Researcher: Which surface of the target does the binder cover?

Modeller: A mostly helical face of the xylose operon regulatory protein from Grimontia marina, along with neighbouring loops. The 76-residue minibinder lays its long first helix across it. The structures and binding effects discussed here all come from computation, with nothing measured at the bench.

Researcher: Here is the target: MGRLPFIRENFKKGIKVQQVVDSTGYSRTLIERRYKEAMGYSIHKALHDAKLEYAQKLLISTNLSVGEIAKLSGYSSEEYLYRIFRTEVNMTPIDYREKGV

And the starting binder: MRKLSSEEIYNVIIARLEYQGRLFYALLFVIYLMRKEEAKAKGGSEEELKEAFEDFINSMKKFTKEMAREILEEFQ

Predicted structure:
């Protein structure tokens, strides 16, 4: 009974790459090398692209605010999400939603 | 955060599974490949190879369950 709040708190934070790595007995460096060899891109790039793709999907498939989407996608702020869109998508999140692309 | 409709919650879950889940499934698969190669280098018993695959499947189930729970709790 006393461990349920601790377990829930860890579930709410989600599974991190490090938690998966720690469960294997392999070093993080080895896993990262083998990941890049198998997938053709780094874990870091995969995380970066996954967060952006998720935000893009939420923009076109929900009516959530940009701030809510930033929170759900794991960006530190709405302002940071705007910056990422400016540099990597070449439009604002609002523009992206309107164009549906 | 405002209360989401059932359809919006479904779309969030599916979107997260498609993009973030794909990342972690790839990581779990690479770990499986590493374990399989290690087992083969040590003689490759059928039981050890089967165990590596079962661990991969169980890890995918655990990750999917935890991700879905996290999303649902955020909308409660």
């Amino acid at each position: 009974m006393g461990r349920l709040p601790f377990i829930r708190e860890n579930f709410k934070k989600g599974i991190k790459v490090q938690q998966v790595v720690d469960s294997t007995g392999y070093s993080r460096t080895l896993i990262e090398r083998r990941y890049k060899e198998a997938m053709g891109y780094s874990i870091h790039k995969a995380l970066h692209d996954a967060k952006l793709e998720y935000a893009q999907k939420l923009l076109i498939s929900t009516n959530l605010s940009v701030g809510e989407i930033a929170k759900l996608s794991g960006y530190s702020s709405e302002e940071y999400l705007y910056r990422i869109f400016r540099t990597e998508v070449n439009m604002t999140p609002i523009d992206y939603r309107e164009k549906g692309v | 955060m405002r209360k989401l409709s059932s359809e919006e919650i479904y779309n969030v879950i599916i979107a997260r599974l498609e993009y973030q889940g794909r990342l972690f499934y790839a990581l779990l698969f690479v770990i499986y490949l590493m374990r399989k190669e290690e087992a083969k280098a040590k003689g490759g018993s059928e039981e050890e190879l089967k165990e590596a695959f079962e661990d991969f499947i169980n890890s995918m189930k655990k990750f999917t369950k935890e991700m879905a729970r996290e999303i649902l709790e955020e909308f409660q």

Each mutant is built on the best design so far, the template. What comes of A to E at position 15 with E to K at position 74?

Modeller: The pair is predicted to be neutral. In the first helix, glutamate rests against target Y54 and K57 as alanine does. In the second, lysine touches target L72, which the original glutamate only grazes.

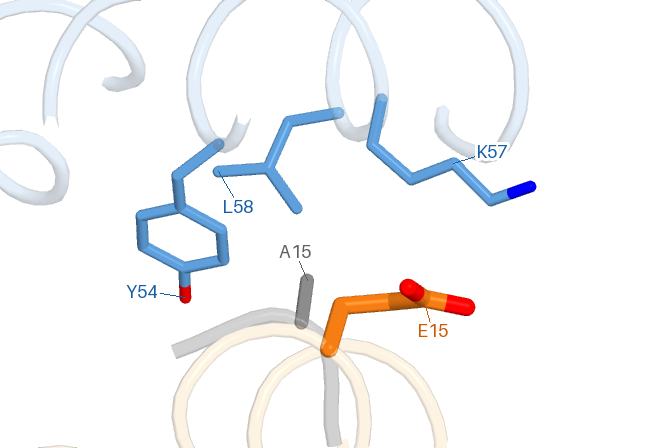
A to E at position 15 beside target Y54, K57 and L58, with the old side chain gray, the new one orange and target residues blue. Throughout, dashed lines are the polar contacts of just the one model drawn; the text counts only contacts that most of the models share.

Researcher: And E to G at position 38 with F to Y at position 63?

Modeller: Predicted affinity is about the same. Glycine gives up a hydrogen bond to target Y26, suggesting that bond is dispensable. Neither ring at binder position 63 makes steady contact with the target.

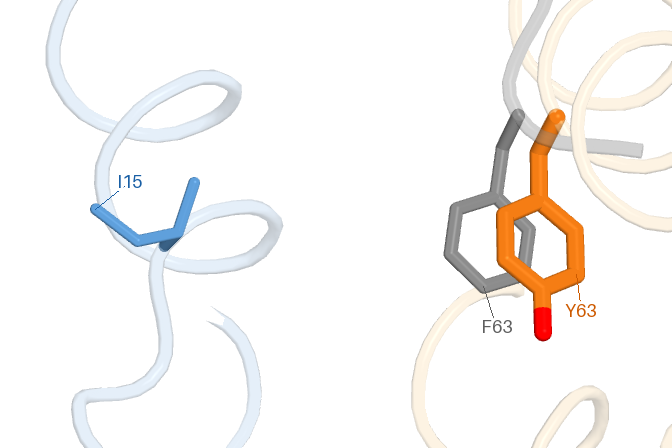
F to Y at position 63, near target I15.

Researcher: What about M to K at position 1 with Y to W at position 19?

Modeller: This is computed to be neutral, although the binder shifts. Its first residue moves from target E68 and L72 to F6. The larger ring keeps target Y54 but trades E53 and K57 for L47 and A50.

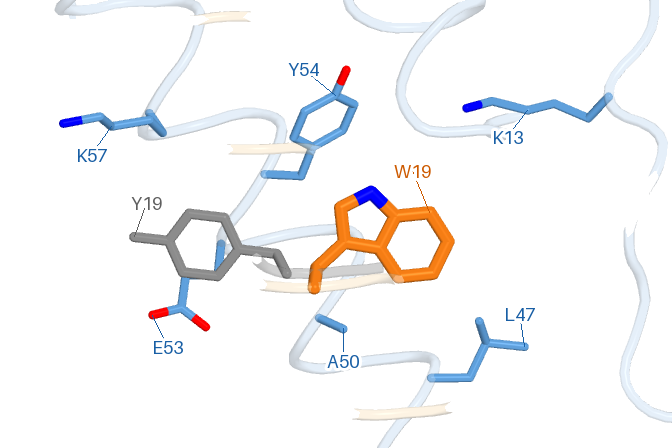
Y to W at position 19, among target L47, A50, E53, Y54 and K57.

Researcher: E to D at both position 38 and position 66?

Modeller: Shortening both acids is predicted to be harmless. Binder D38 still hydrogen-bonds to target Y26 and also leans on it, while binder D66 loses the contact with target F11.

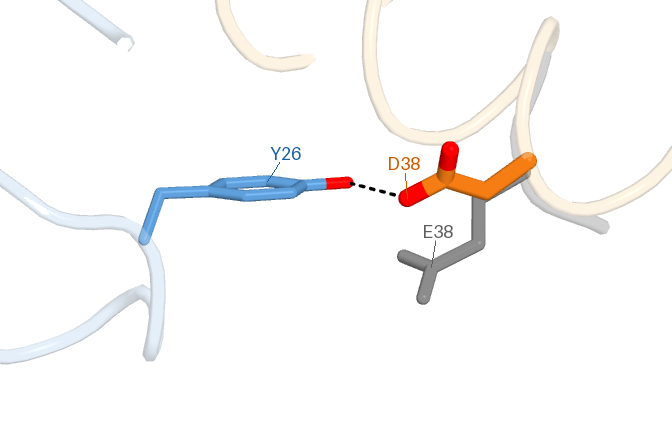
E to D at position 38, beside target Y26.

Researcher: How does M to D at position 34 fare with R to I at position 69?

Modeller: It is predicted to weaken binding greatly. Binder M34 nestles among target Y26, L30, I31 and R34. Aspartate hydrogen-bonds to Y26 and forms a salt bridge with R34, but abandons the two aliphatic residues, and neighbouring binder residues R35, E37 and E38 lose contacts too. Placing a charge on a greasy patch is the likely cost, though the edit at 69, which loses target F11, may contribute.

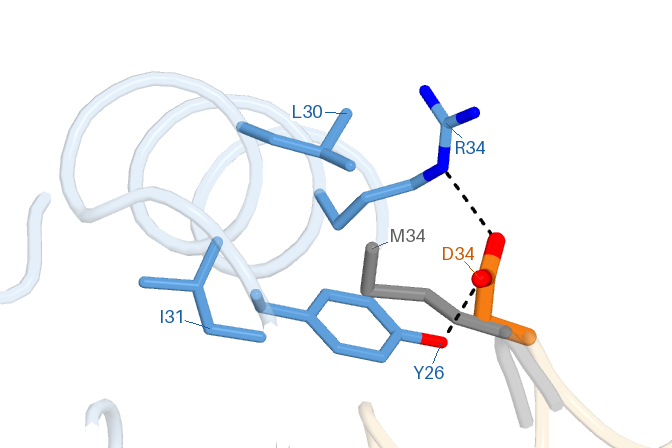
M to D at position 34, among target Y26, L30, I31 and R34.

Researcher: V to A at position 12 with L to I at position 23?

Modeller: Predicted affinity hardly moves. Alanine only brushes target L58, where valine sits firmly, while isoleucine keeps target A46 and L47 and adds A50. A small loss and a small gain may cancel.

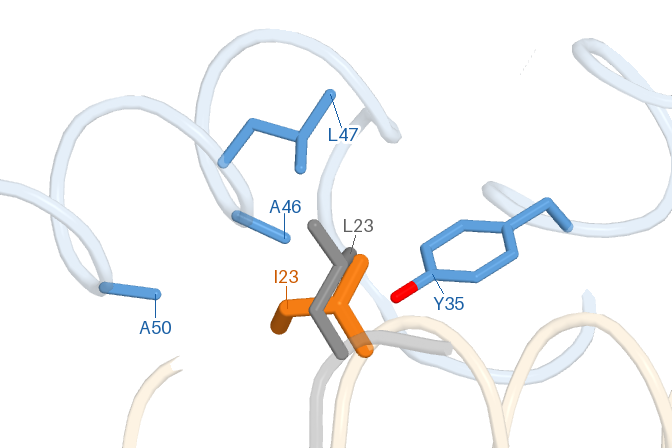
L to I at position 23, with target Y35, A46, L47 and A50.

Researcher: E to Q at position 38 with R to E at position 69?

Modeller: Together they are predicted to be neutral. Glutamine preserves the hydrogen bond to target Y26, and binder E69 lets go of target F11. Since that loss is tolerated here, the aspartate at binder position 34 looks the likelier cause of the earlier drop.

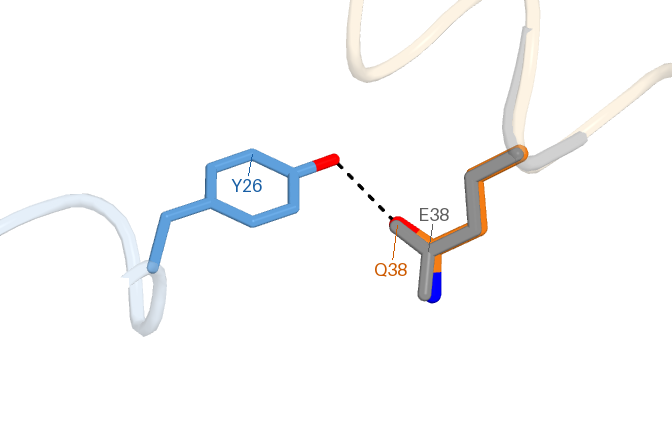
E to Q at position 38, next to target Y26.

Researcher: What happens with L to E at position 4 and L to S at position 27?

Modeller: That mutant is predicted to be strongly deleterious. Binder L27 fills a hydrophobic site formed by target V17, V20 and Y35, whereas small, polar serine only skims Y35 and I43. In the binder's opening loop, position 4 leaves target L64 for target L4, and the whole binder shifts. Either lost leucine could matter.

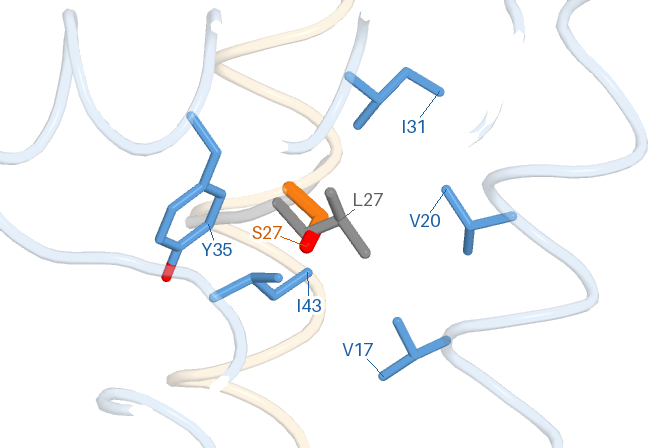
L to S at position 27, with target V17, V20, Y35 and I43.

Researcher: And L to S at position 27 with E to P at position 74?

Modeller: Predicted affinity is lower, though the drop is smaller. Serine again scarcely reaches the hydrophobic site, the binder shifts, and proline meets target R3 and F6. The shared edit suggests that position 27 needs nonpolar bulk, although it never appears alone.

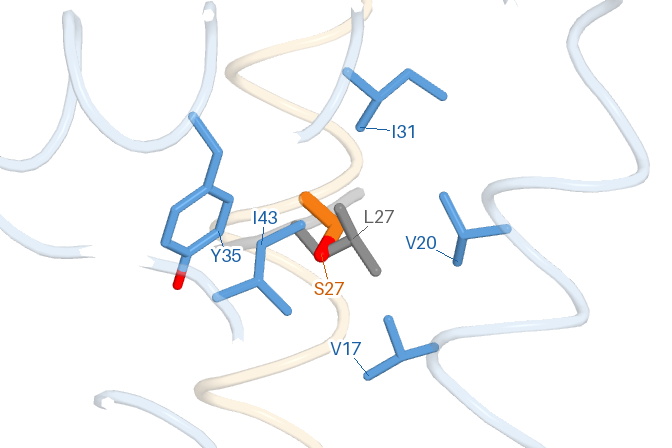
L to S at position 27, facing target V17, V20 and Y35.

Researcher: R to M at position 22 with E to K at position 73?

Modeller: These are predicted to be harmless. Methionine removes a salt bridge to target E53, perhaps cheaply because water competes for such charges. Binder position 73 has no lasting target contact either way. The template remains the starting design.

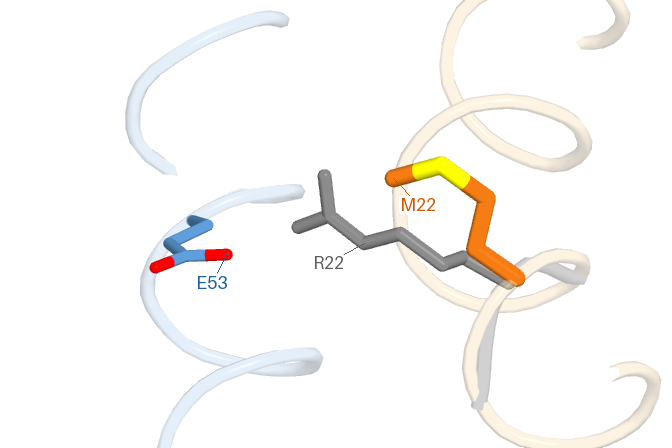
R to M at position 22, near target E53.

Researcher: What of Y to E at position 19 with A to S at position 26?

Modeller: This pair is predicted to strengthen binding, and the mutant becomes the template. Binder Y19 lies against target E53, Y54 and K57; glutamate instead touches A50 and Y54 and forms a salt bridge with K13. Serine keeps alanine's contacts with target Y35 and M39 and adds a hydrogen bond to Y35. Binder E18 also pairs with target K57. Better polar matching plausibly explains the gain, but neither edit can be credited separately.

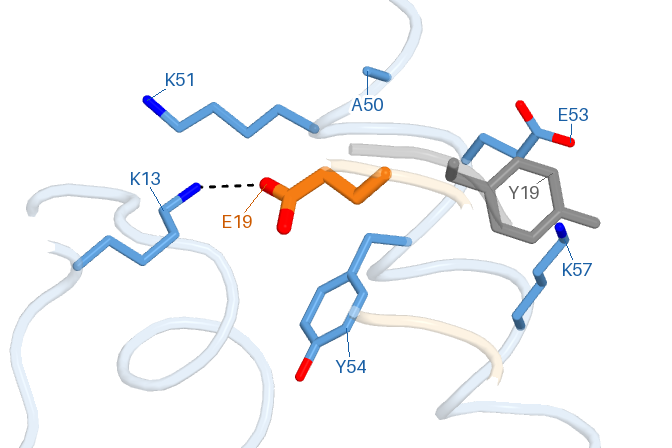
Y to E at position 19, among target K13, A50, E53, Y54 and K57.

Researcher: Q to R at position 20 with M to I at position 34?

Modeller: The combination is computed to be favorable, so both edits join the template. Glutamine barely reaches target K13 and I15, while the longer arginine hydrogen-bonds to the I15 backbone. Isoleucine, unlike aspartate, retains methionine's contacts with target Y26, L30, I31 and R34. Binder R16 no longer sits near the like charge of target K13, though binder E19 loses its bridge to that lysine. Which edit helps is unresolved.

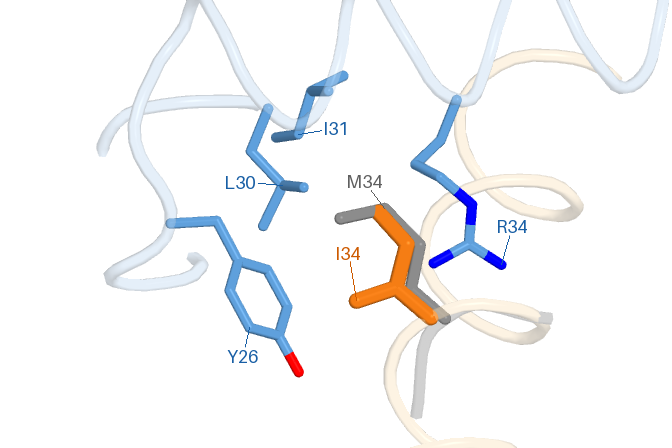
M to I at position 34, among target Y26, L30, I31 and R34.

Researcher: L to A at position 17 with K to E at position 40?

Modeller: The effect is predicted to be neutral. Both positions belong to the first helix, but neither holds a target contact before or after.

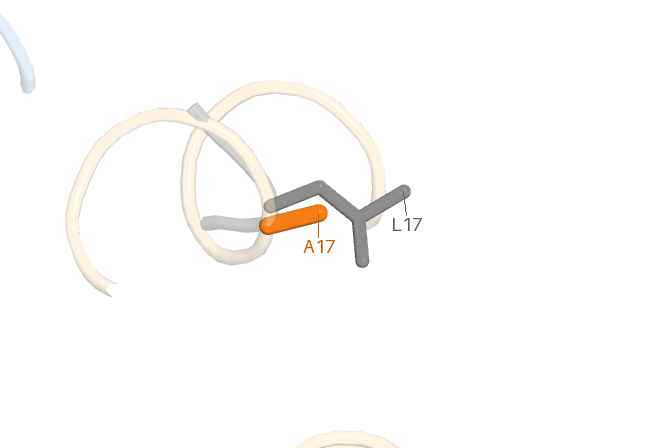
L to A at position 17, with no target residue close enough to draw.

Researcher: And R to A at position 16 with L to A at position 17?

Modeller: That is predicted to be harmful. Binder R16 lies on target Y54 and hydrogen-bonds to both Y54 and the L72 backbone. Alanine touches Y54 but makes neither bond, and binder E19 ends up near the like charge of target E53. Position 17 still contacts nothing and tolerates alanine in the previous mutant, so losing arginine is the probable cause. Its bond to target L72 also vanishes in several neutral mutants, so that bond alone seems an insufficient explanation.

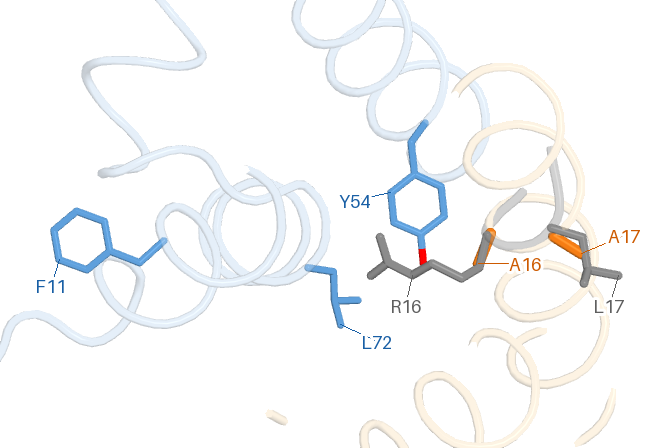
R to A at position 16 and L to A at position 17, with target F11, Y54 and L72.

Researcher: A to L at position 15 with L to I at position 23?

Modeller: Predicted affinity stays level with the template's. Leucine adds target L58 to Y54 and K57, but binder V12 loses its own contact with L58. Isoleucine extends from target L47 to A46 and A50, without an evident net benefit.

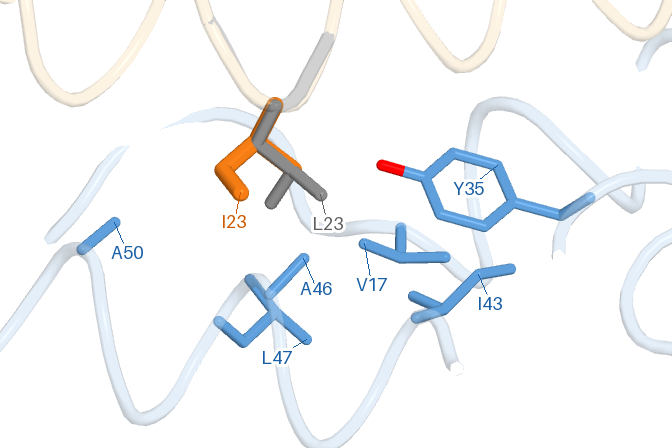
L to I at position 23, beside target A46, L47 and A50.

Researcher: E to N at position 8 with L to I at position 23?

Modeller: This is computed to be neutral as well. Asparagine keeps glutamate's contacts with target T62 and the N63 backbone, adding another hydrogen bond to N63. Isoleucine again reaches target A46 and A50. Meanwhile binder L4 loses target L64 and binder E18 loses target K57, possibly offsetting the gains.

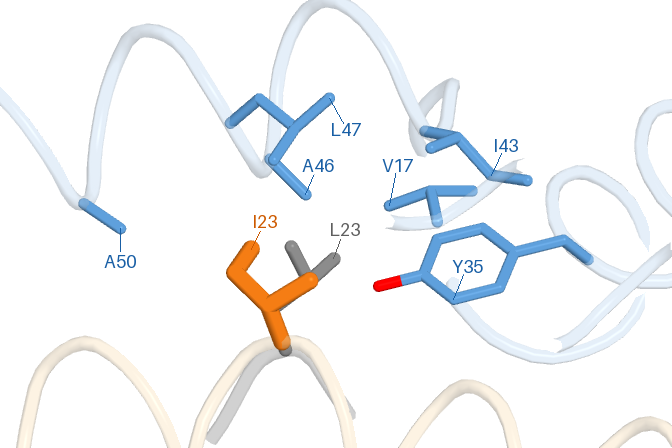
L to I at position 23, with target I43, A46, L47 and A50.

Researcher: Which design comes out best overall?

Modeller: The template carrying Y to E at position 19, Q to R at position 20, A to S at position 26 and M to I at position 34. Its predicted affinity is higher than the starting binder's, and its interface is modelled with confidence.

Its sequence is: MRKLSSEEIYNVIIARLEERGRLFYSLLFVIYLIRKEEAKAKGGSEEELKEAFEDFINSMKKFTKEMAREILEEFQ

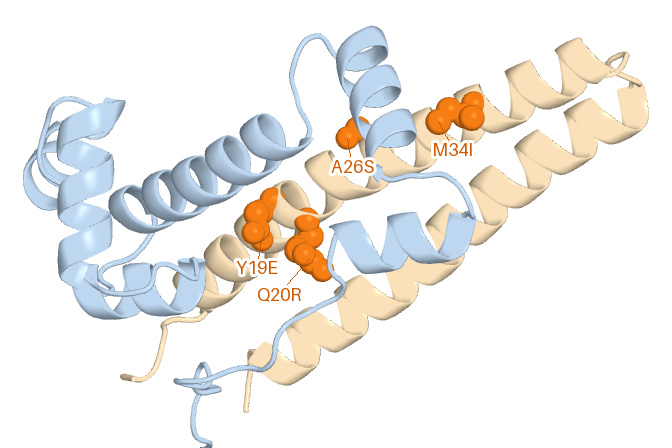
The final complex, with the target pale blue, the binder pale orange and side chains that differ from the start as orange spheres.

Researcher: So what does this target want from a binder?

Modeller: The predictions favor a helix with hydrophobic anchors: leucine at position 27 against target V17, V20 and Y35, and isoleucine or methionine at 34 against target Y26, L30 and I31. Binder F24 and leucine or isoleucine at 23 extend that nonpolar face. They also favor arginine at 16, beside target Y54 and L72. Glutamate at 19 with serine at 26 is predicted to help, as is arginine at 20 with isoleucine at 34, each only shown as a pair.

Binder positions 17, 22, 38 and 40 appear tolerant, and extra contacts alone need not raise predicted affinity. The edits to avoid, as far as paired changes reveal, are an acid at 34, a small polar residue at 27 and trimming the arginine at 16.